Side-chain swaps in a minibinder against an IraD/Gp25-like protein

The target is an IraD/Gp25-like domain-containing protein.

Target sequence: MTYGISNLTSTALTKRNHIGQSVRDILTTPVGTRVKRREYGSYIYDLIDSPGNATGASQLIAATADAIERWEPRLDLQKVSVSVGFDGKAEVALSSHIKDDGEAVTYEIKVGAAS

Starting minibinder: SRKEEILRKLEAFPDEVEFEEGGEYEEDGETYPATNLEAPKAVIEIYKENRDLMKEEGNPFQEFLRRLLRRRRQ

Here is the predicted structure of the unmutated complex.
């Protein structure tokens, strides 16, 4: 009994964690830096050196959504939140549903020059 | 014009976008000035469809957010 329940719980956590690792990798990989797949990643790193303002924040939201929808098909993105500092640091939060089961998940990714 | 059309589409969602200038970003117990922006899917789609205009000064996204701040301060 416990062996079957334990496996299902572990599998669900592994899936959520795997998606989270994928999201982090996509958003922190500048487009053009992968050897075998040059279009993989995000354009976020072209944007975060700009001063923190309305234009920069809007561009980050668009770039984040574009990258996730292109490279992480398991998520149905519902909302994006960004916090943009003037020092080249930013945080991106994604509110999504996992398409398989509709489970709501949120991922927070720090991006920027210090990372 | 295209700029006016985009602005009109964005203004269908004024209560669903959160925007804050002079907000805060926290790291390692320290607080830094930050711009915070939160947008739902419908607004994100407008941003994505019109990314080419985001680099221009006076673009409709800047105008929308400026109007949003004015509305909130009233």
């Amino acid at each position: 009994m416990t062996y079957g329940i334990s496996n299902l719980t572990s599998t669900a956590l592994t899936k959520r964690n795997h998606i989270g690792q994928s999201v982090r990798d996509i958003l922190t990989t500048p487009v053009g830096t992968r050897v075998k797949r040059r279009e993989y990643g995000s354009y976020i790193y072209d944007l975060i050196d700009s001063p923190g303002n309305a234009t920069g924040a809007s561009q980050l939201i668009a770039a984040t959504a574009d990258a996730i929808e292109r490279w992480e098909p398991r998520l149905d993105l519902q909302k994006v939140s960004v916090s943009v500092g003037f020092d080249g640091k930013a945080e991106v939060a994604l509110s999504s549903h996992i398409k398989d089961d509709g489970e709501a998940v949120t991922y927070e990714i720090k991006v920027g020059a210090a990372s | 014009s295209r700029k006016e059309e985009i602005l009109r589409k964005l203004e269908a969602f004024p209560d669903e976008v959160e925007f804050e200038e002079g907000g805060e970003y926290e790291e390692d117990g320290e607080t830094y000035p930050a711009t915070n922006l939160e947008a739902p899917k419908a607004v994100i789609e407008i941003y994505k469809e019109n990314r080419d205009l985001m680099k221009e000064e006076g673009n409709p996204f800047q105008e929308f957010l400026r109007r949003l701040l004015r509305r909130r301060r009233q």

Every structure and binding outcome here is a computer prediction, not a measurement.

In the candidate with R51E and N59L, the predicted bond with the target is far weaker than in the starting design, our first baseline. Binder Arg51, in helix 2, rests on target Ala62 and forms a salt bridge with Asp66, while binder Asn59, in a loop, only grazes target Thr55. Glutamate would face Asp66 with a like charge, a plausible cause, but the candidate has no reliable pose in which to check this.

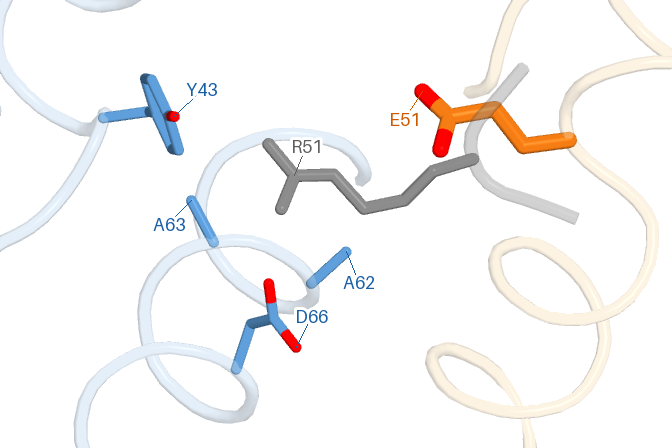
R51E overlaid on the baseline pose near target Tyr43, Ala62, Ala63 and Asp66, with the old side chain gray, the new one orange and target residues blue. The close-ups each come from a single predicted structure, whose polar contacts are dashed; the discussion ignores those that don't recur across predictions.

Were the binder to take on F19Y and K41E, the expected result would be little change in binding. Binder Tyr19, in strand 1, meets target Ala54 as phenylalanine does. In helix 2, binder Glu41 gives up the lysine's salt bridge to target Asp76 and its contacts with Gln78. The binder shifts, and new contacts, such as its Ile44 against target Leu77, may compensate. The baseline stays.

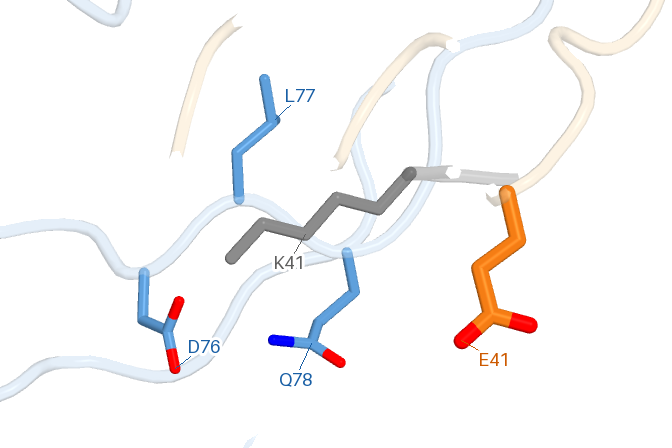
K41E beside target Asp76, Leu77 and Gln78.

For binding to the target, P40G with L65V is predicted to be severely detrimental. Binder Pro40, in strand 3, only skims target Gln78 and Lys79, and binder Leu65, in helix 3, leans on target Ala54. No dependable pose emerges. Glycine may loosen the strand and the shorter valine may not reach Ala54, but the effects cannot be separated.

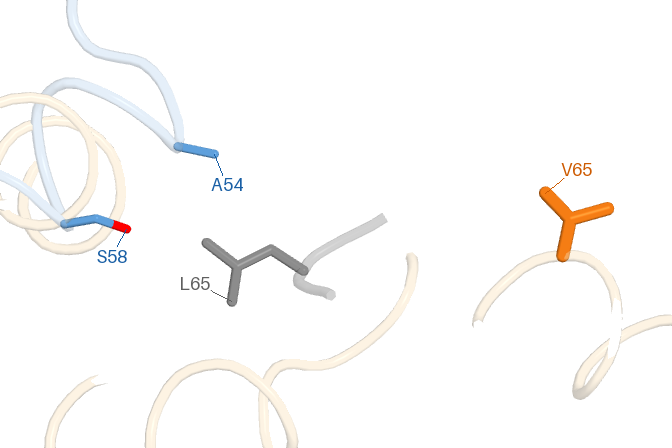
L65V overlaid on the baseline pose, with target Ala54 and Ser58.

Note that E45R with K48R is expected to weaken the complex. In helix 2, binder Glu45 lies near the like-charged target Glu69, with which binder Lys48 forms a salt bridge. The candidate docks differently: its Arg48 reaches target Asp76, Leu77 and Gln78, and its Arg45 finds no lasting partner. Charges that look complementary in one pose need not meet once the binder moves.

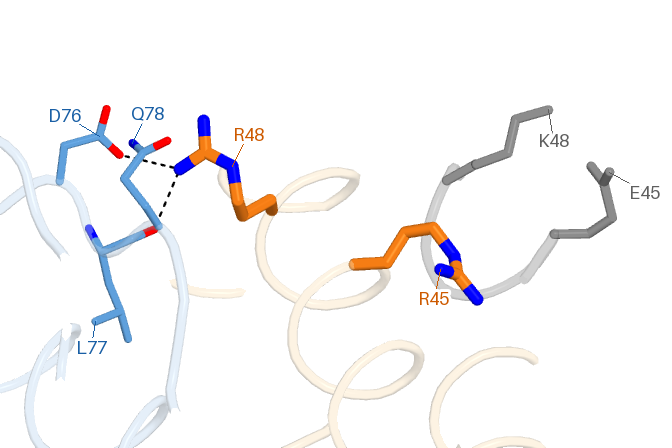
K48R and E45R with target Asp76, Leu77 and Gln78, the old binder overlaid on the new pose.

The computed affinity conferred by N36K, L37Y, P40W and R51I trails that of the baseline by far. Three swaps fall in binder strand 3, which pairs with a target strand. There, binder Asn36 hydrogen-bonds to target Ser83, and binder Leu37 nestles against target Ala57, Ser58 and Ile61. Bulky rings may disturb this fit, and binder Ile51 cannot form a salt bridge, but without a settled pose the cause stays open.

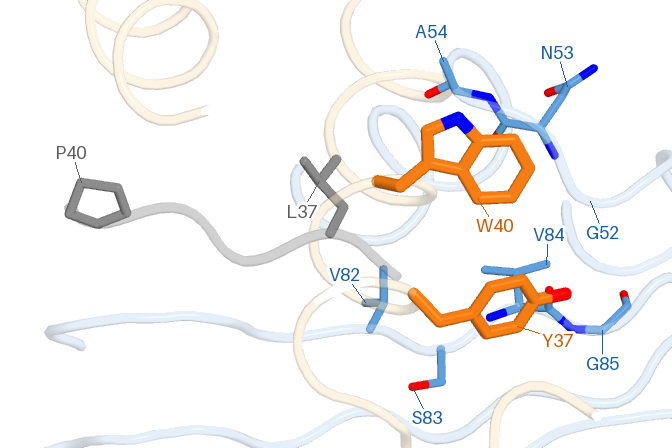
L37Y and P40W overlaid on the baseline pose, with target Gly52, Asn53, Ala54 and Val82 through Gly85.

The combination of Y25Q, E27K, L37F and K41R is predicted to be roughly a wash. Binder Phe37 and Arg41 keep their predecessors' contacts, so position 37 seems able to hold a nonpolar ring. In strand 2, binder Lys27 loses the salt bridge to target Lys89, while binder Gln25 trades packing against Lys89 for hydrogen bonds to target Ser83. These changes may cancel, and none is kept.

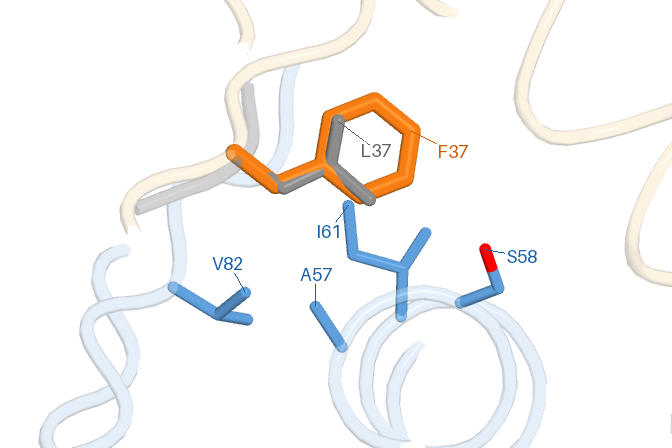
L37F among target Ala57, Ser58, Ile61 and Val82.

In the candidate with A34F and M54K, the modelled bond is far weaker than in the baseline, with no trustworthy pose. Binder Ala34, in strand 3, brushes target Val84 and Gly85, where a ring may not fit. Binder Met54, in helix 2, lies against target Ser58, Gln59 and Ala62, where lysine could bury an unpaired charge.

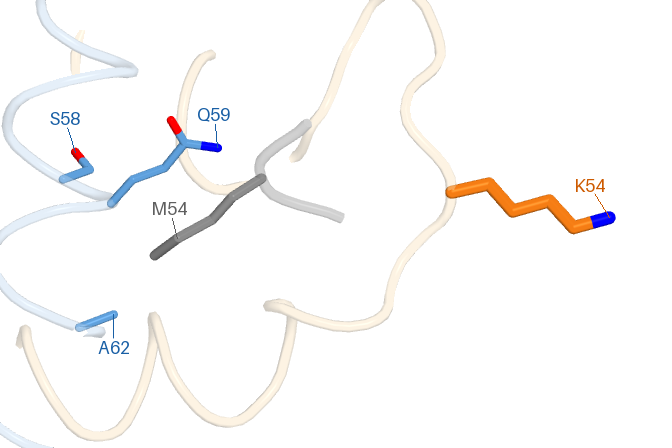
M54K overlaid on the baseline pose, with target Ser58, Gln59 and Ala62.

Were the binder to take on T35V and K41L, the result would be an improvement in predicted binding. In strand 3, binder Val35 replaces threonine's hydrogen bond to target Gly52 with packing, still touching Asn53 and pairing with the Val84 backbone. Binder Leu41 trades the salt bridge to target Asp76 for contact with Leu77 and keeps its backbone bond to Gln78. Elsewhere, binder Lys48 gains a salt bridge to target Asp66. Added nonpolar contact may explain the gain, though neither swap is tested alone. Both enter the baseline.

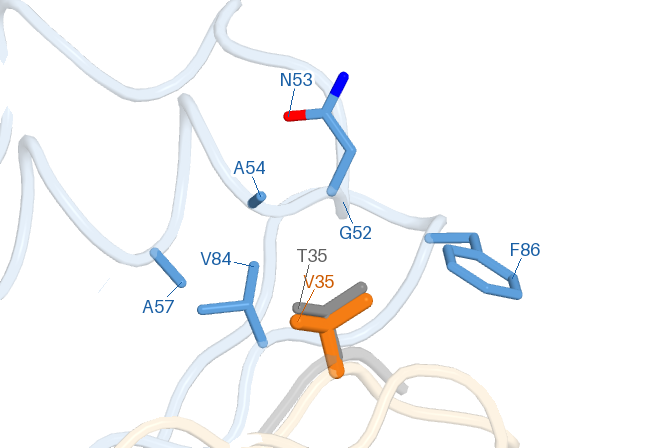
T35V among target Gly52, Asn53, Ala54, Ala57, Val84 and Phe86.

For predicted binding, N36R with R51A is about neutral. Binder Arg36 loses the hydrogen bond to target Ser83, and binder Ala51 loses the salt bridge to target Asp66. Neither bond appears essential here, which suggests that R51E with N59L suffers from more than a missing salt bridge. The baseline is unchanged.

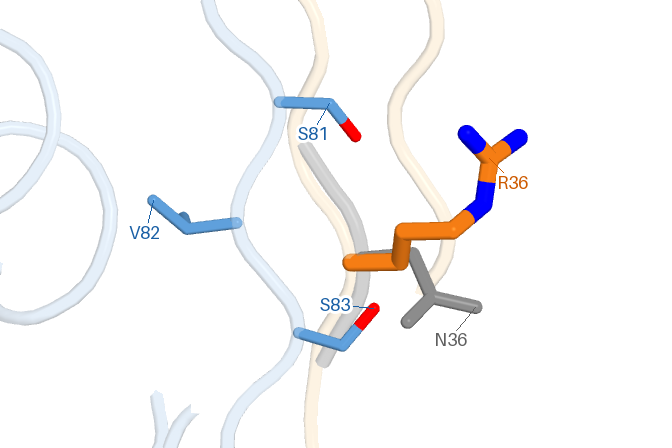
N36R beside target Ser81, Val82 and Ser83.

Together, F19H, E26Q, A34I and L65Q are expected to weaken the complex greatly, leaving no credible pose. Binder Phe19 rests on target Ala54 with binder Leu65 close by, so making both more polar may spoil a hydrophobic patch. Binder Glu26 and Ala34 make only glancing contacts, with target Lys110 and with Val84 and Gly85 respectively, but their swaps may also contribute.

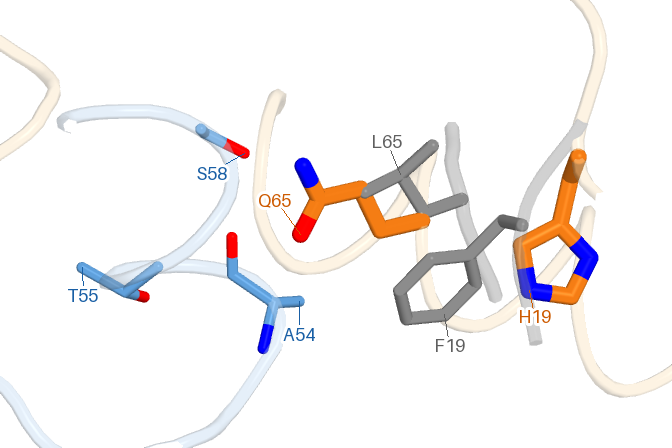
L65Q and F19H overlaid on the baseline pose, with target Ala54, Thr55 and Ser58.

The predicted affinity conferred by E26W, E27D, P33H and L37V falls far below the baseline's. The pose shifts, and the smaller binder Val37 keeps target Ala57 and Ile61 but loses Ser58, as does binder Phe61. Binder His33 only skims target Phe86, where proline sits snugly. Binder Trp26 and Asp27 hold no stable contact, so the salt bridge to target Lys89 disappears. The damage may be spread over several sites.

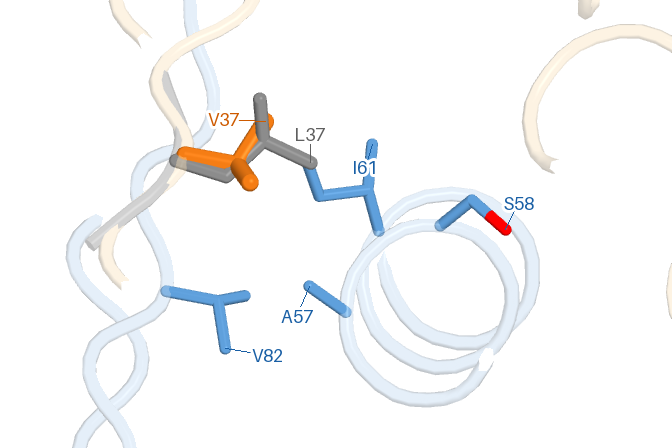
L37V among target Ala57, Ser58, Ile61 and Val82.

N36H with E38K is likely a wash for modelled binding. In strand 3, binder His36 preserves the hydrogen bond to target Ser83. Binder Lys38 stays against target Ser81 but loses glutamate's salt bridge to Lys79. The contacts do not explain why this costs so little, and neither swap is kept.

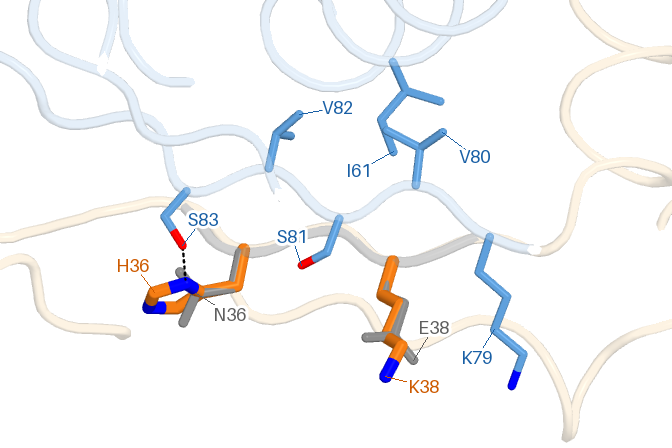
E38K and N36H with target Ile61 and Lys79 through Ser83.

In the candidate with Y25L and A39L, the predicted bond is stronger than in the baseline. Binder Tyr25 by now only brushes target Ser83 and Lys89, whereas leucine settles against Lys89 and Ala90. Binder Ala39, in strand 3, offers just a backbone bond to target Val80; leucine keeps it and also reaches Ile61. Closer packing at either site could account for the gain, and both swaps are carried forward.

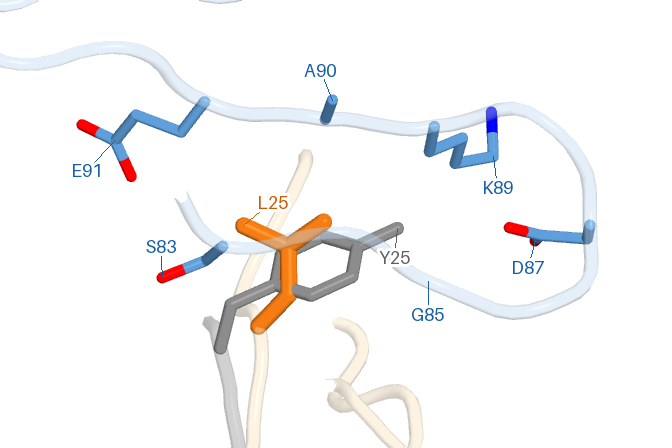
Y25L near target Ser83, Gly85, Asp87, Lys89, Ala90 and Glu91.

Were the binder to adopt E27D, N36K, E45R and L65I, predicted binding would improve. Binder Arg45 turns a repulsion from target Glu69 into a salt bridge, this time with binder Lys48 left in place. Binder Asp27 forms a salt bridge with target Lys89, which the baseline's Glu27 now merely lies against. Binder Ile65 firms up contact with target Ala54, while binder Lys36 gives up the bond to target Ser83. All four join the baseline. Three also appear in losing candidates, so a group's result is no verdict on each member.

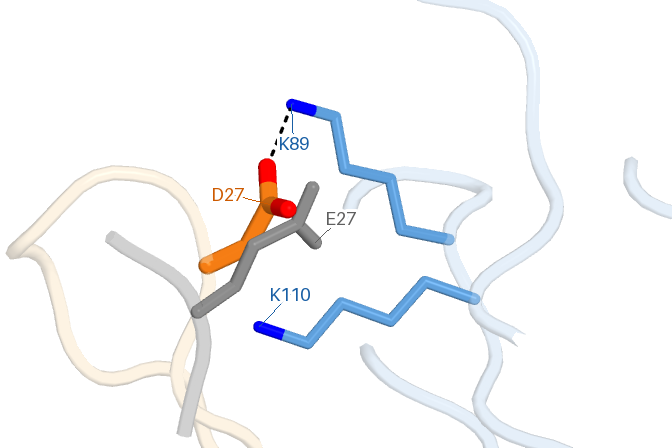
E27D with target Lys89 and Lys110.

For binding to the target, E38L with R51K is computed to be detrimental. Binder Leu38 loses the salt bridge to target Lys79. Binder Lys51 still pairs with target Asp66 but lacks arginine's hydrogen bond to the Ala62 backbone. Both positions tolerate other swaps in earlier candidates, so indirect losses may matter, including the bridge from binder Arg45 to target Glu69.

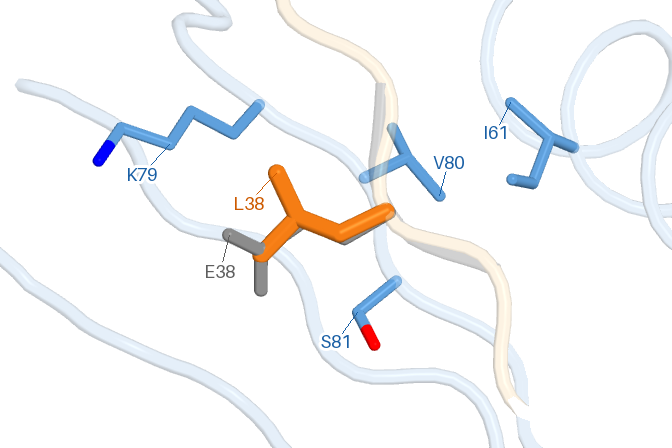
E38L near target Ile61, Lys79, Val80 and Ser81.

Y32M with K36E is expected to weaken the complex. In strand 3, binder Met32 touches target Asp87 as tyrosine does, and binder Glu36 meets target Ser83 more fully than lysine, so local contacts offer little explanation. The cost may lie elsewhere, as binder Glu26, Arg45 and Lys48 lose their contacts with target Lys110, Glu69 and Ala62 respectively.

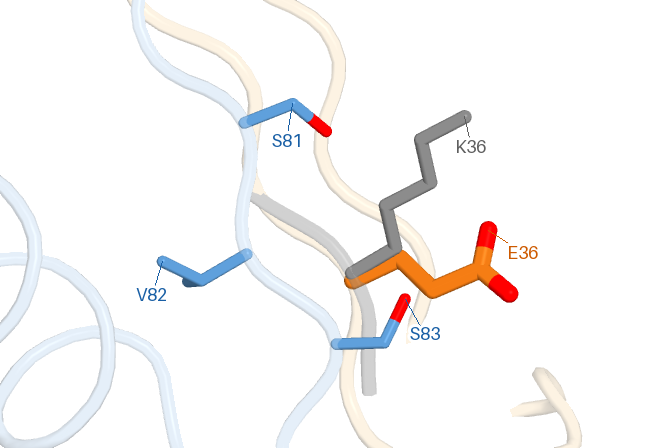
K36E beside target Ser81, Val82 and Ser83.

The modelled affinity conferred by L25S, L37Q, L39F and K48F lags far behind the baseline's, and no clear pose forms. Binder Ser25 and Gln37 put polar groups where leucines pack, binder Phe39 may crowd target Ile61, and binder Phe48 cannot keep the salt bridges to target Asp66 and Glu69. Any of these could contribute.

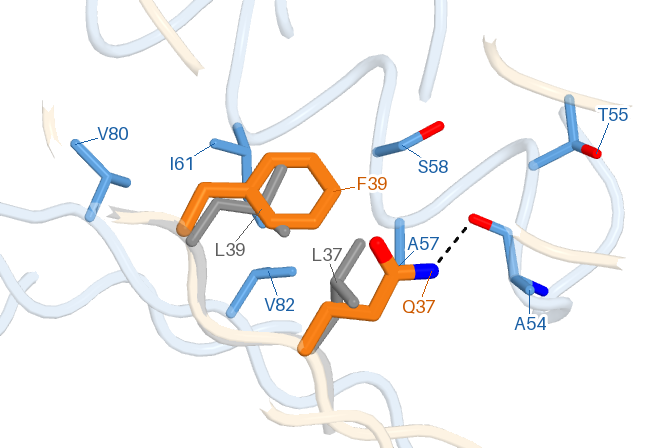
L37Q and L39F overlaid on the baseline pose, with target residues including Ala57, Ser58, Ile61, Val80 and Val82.

The best design carries Y25L, E27D, T35V, N36K, A39L, K41L, E45R and L65I. It is predicted to bind far better than the starting design, with a confidently modelled interface.

Final sequence: SRKEEILRKLEAFPDEVEFEEGGELEDDGETYPAVKLELPLAVIRIYKENRDLMKEEGNPFQEFIRRLLRRRRQ

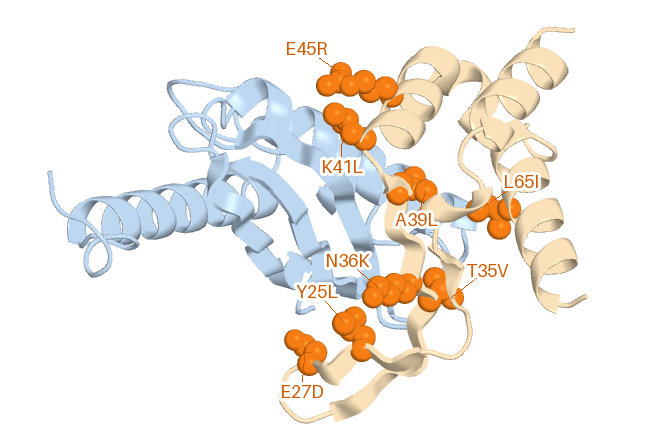
The whole final complex, with the target pale blue, the binder pale orange and side chains that differ from the start as orange spheres.

The predictions favor a binder that pairs its backbone at positions 33, 35, 37, 39 and 41 with target Phe86, Val84, Val82, Val80 and Gln78. Nonpolar side chains suit this stretch: valine at 35, leucine or perhaps phenylalanine at 37, and leucine at 39 and 41, with 37 and 39 covering target Ile61. Binder Phe19 and Ile65 add hydrophobic cover for target Ala54, and binder Leu25 lies against target Lys89 and Ala90.

Around that core, they favor complementary charges: binder Arg45, Lys48 and Arg51 facing target Asp66 and Glu69, and binder Asp27 and Glu38 facing target Lys89 and Lys79. Binder position 36 accepts several polar side chains.

Because the swaps come in groups, the warnings are tentative. The predictions disfavor binders with a small or polar residue at 37, more bulk at 34, a replacement for Pro40, an acid at 51, lysine at 54, or histidine and glutamine over target Ala54.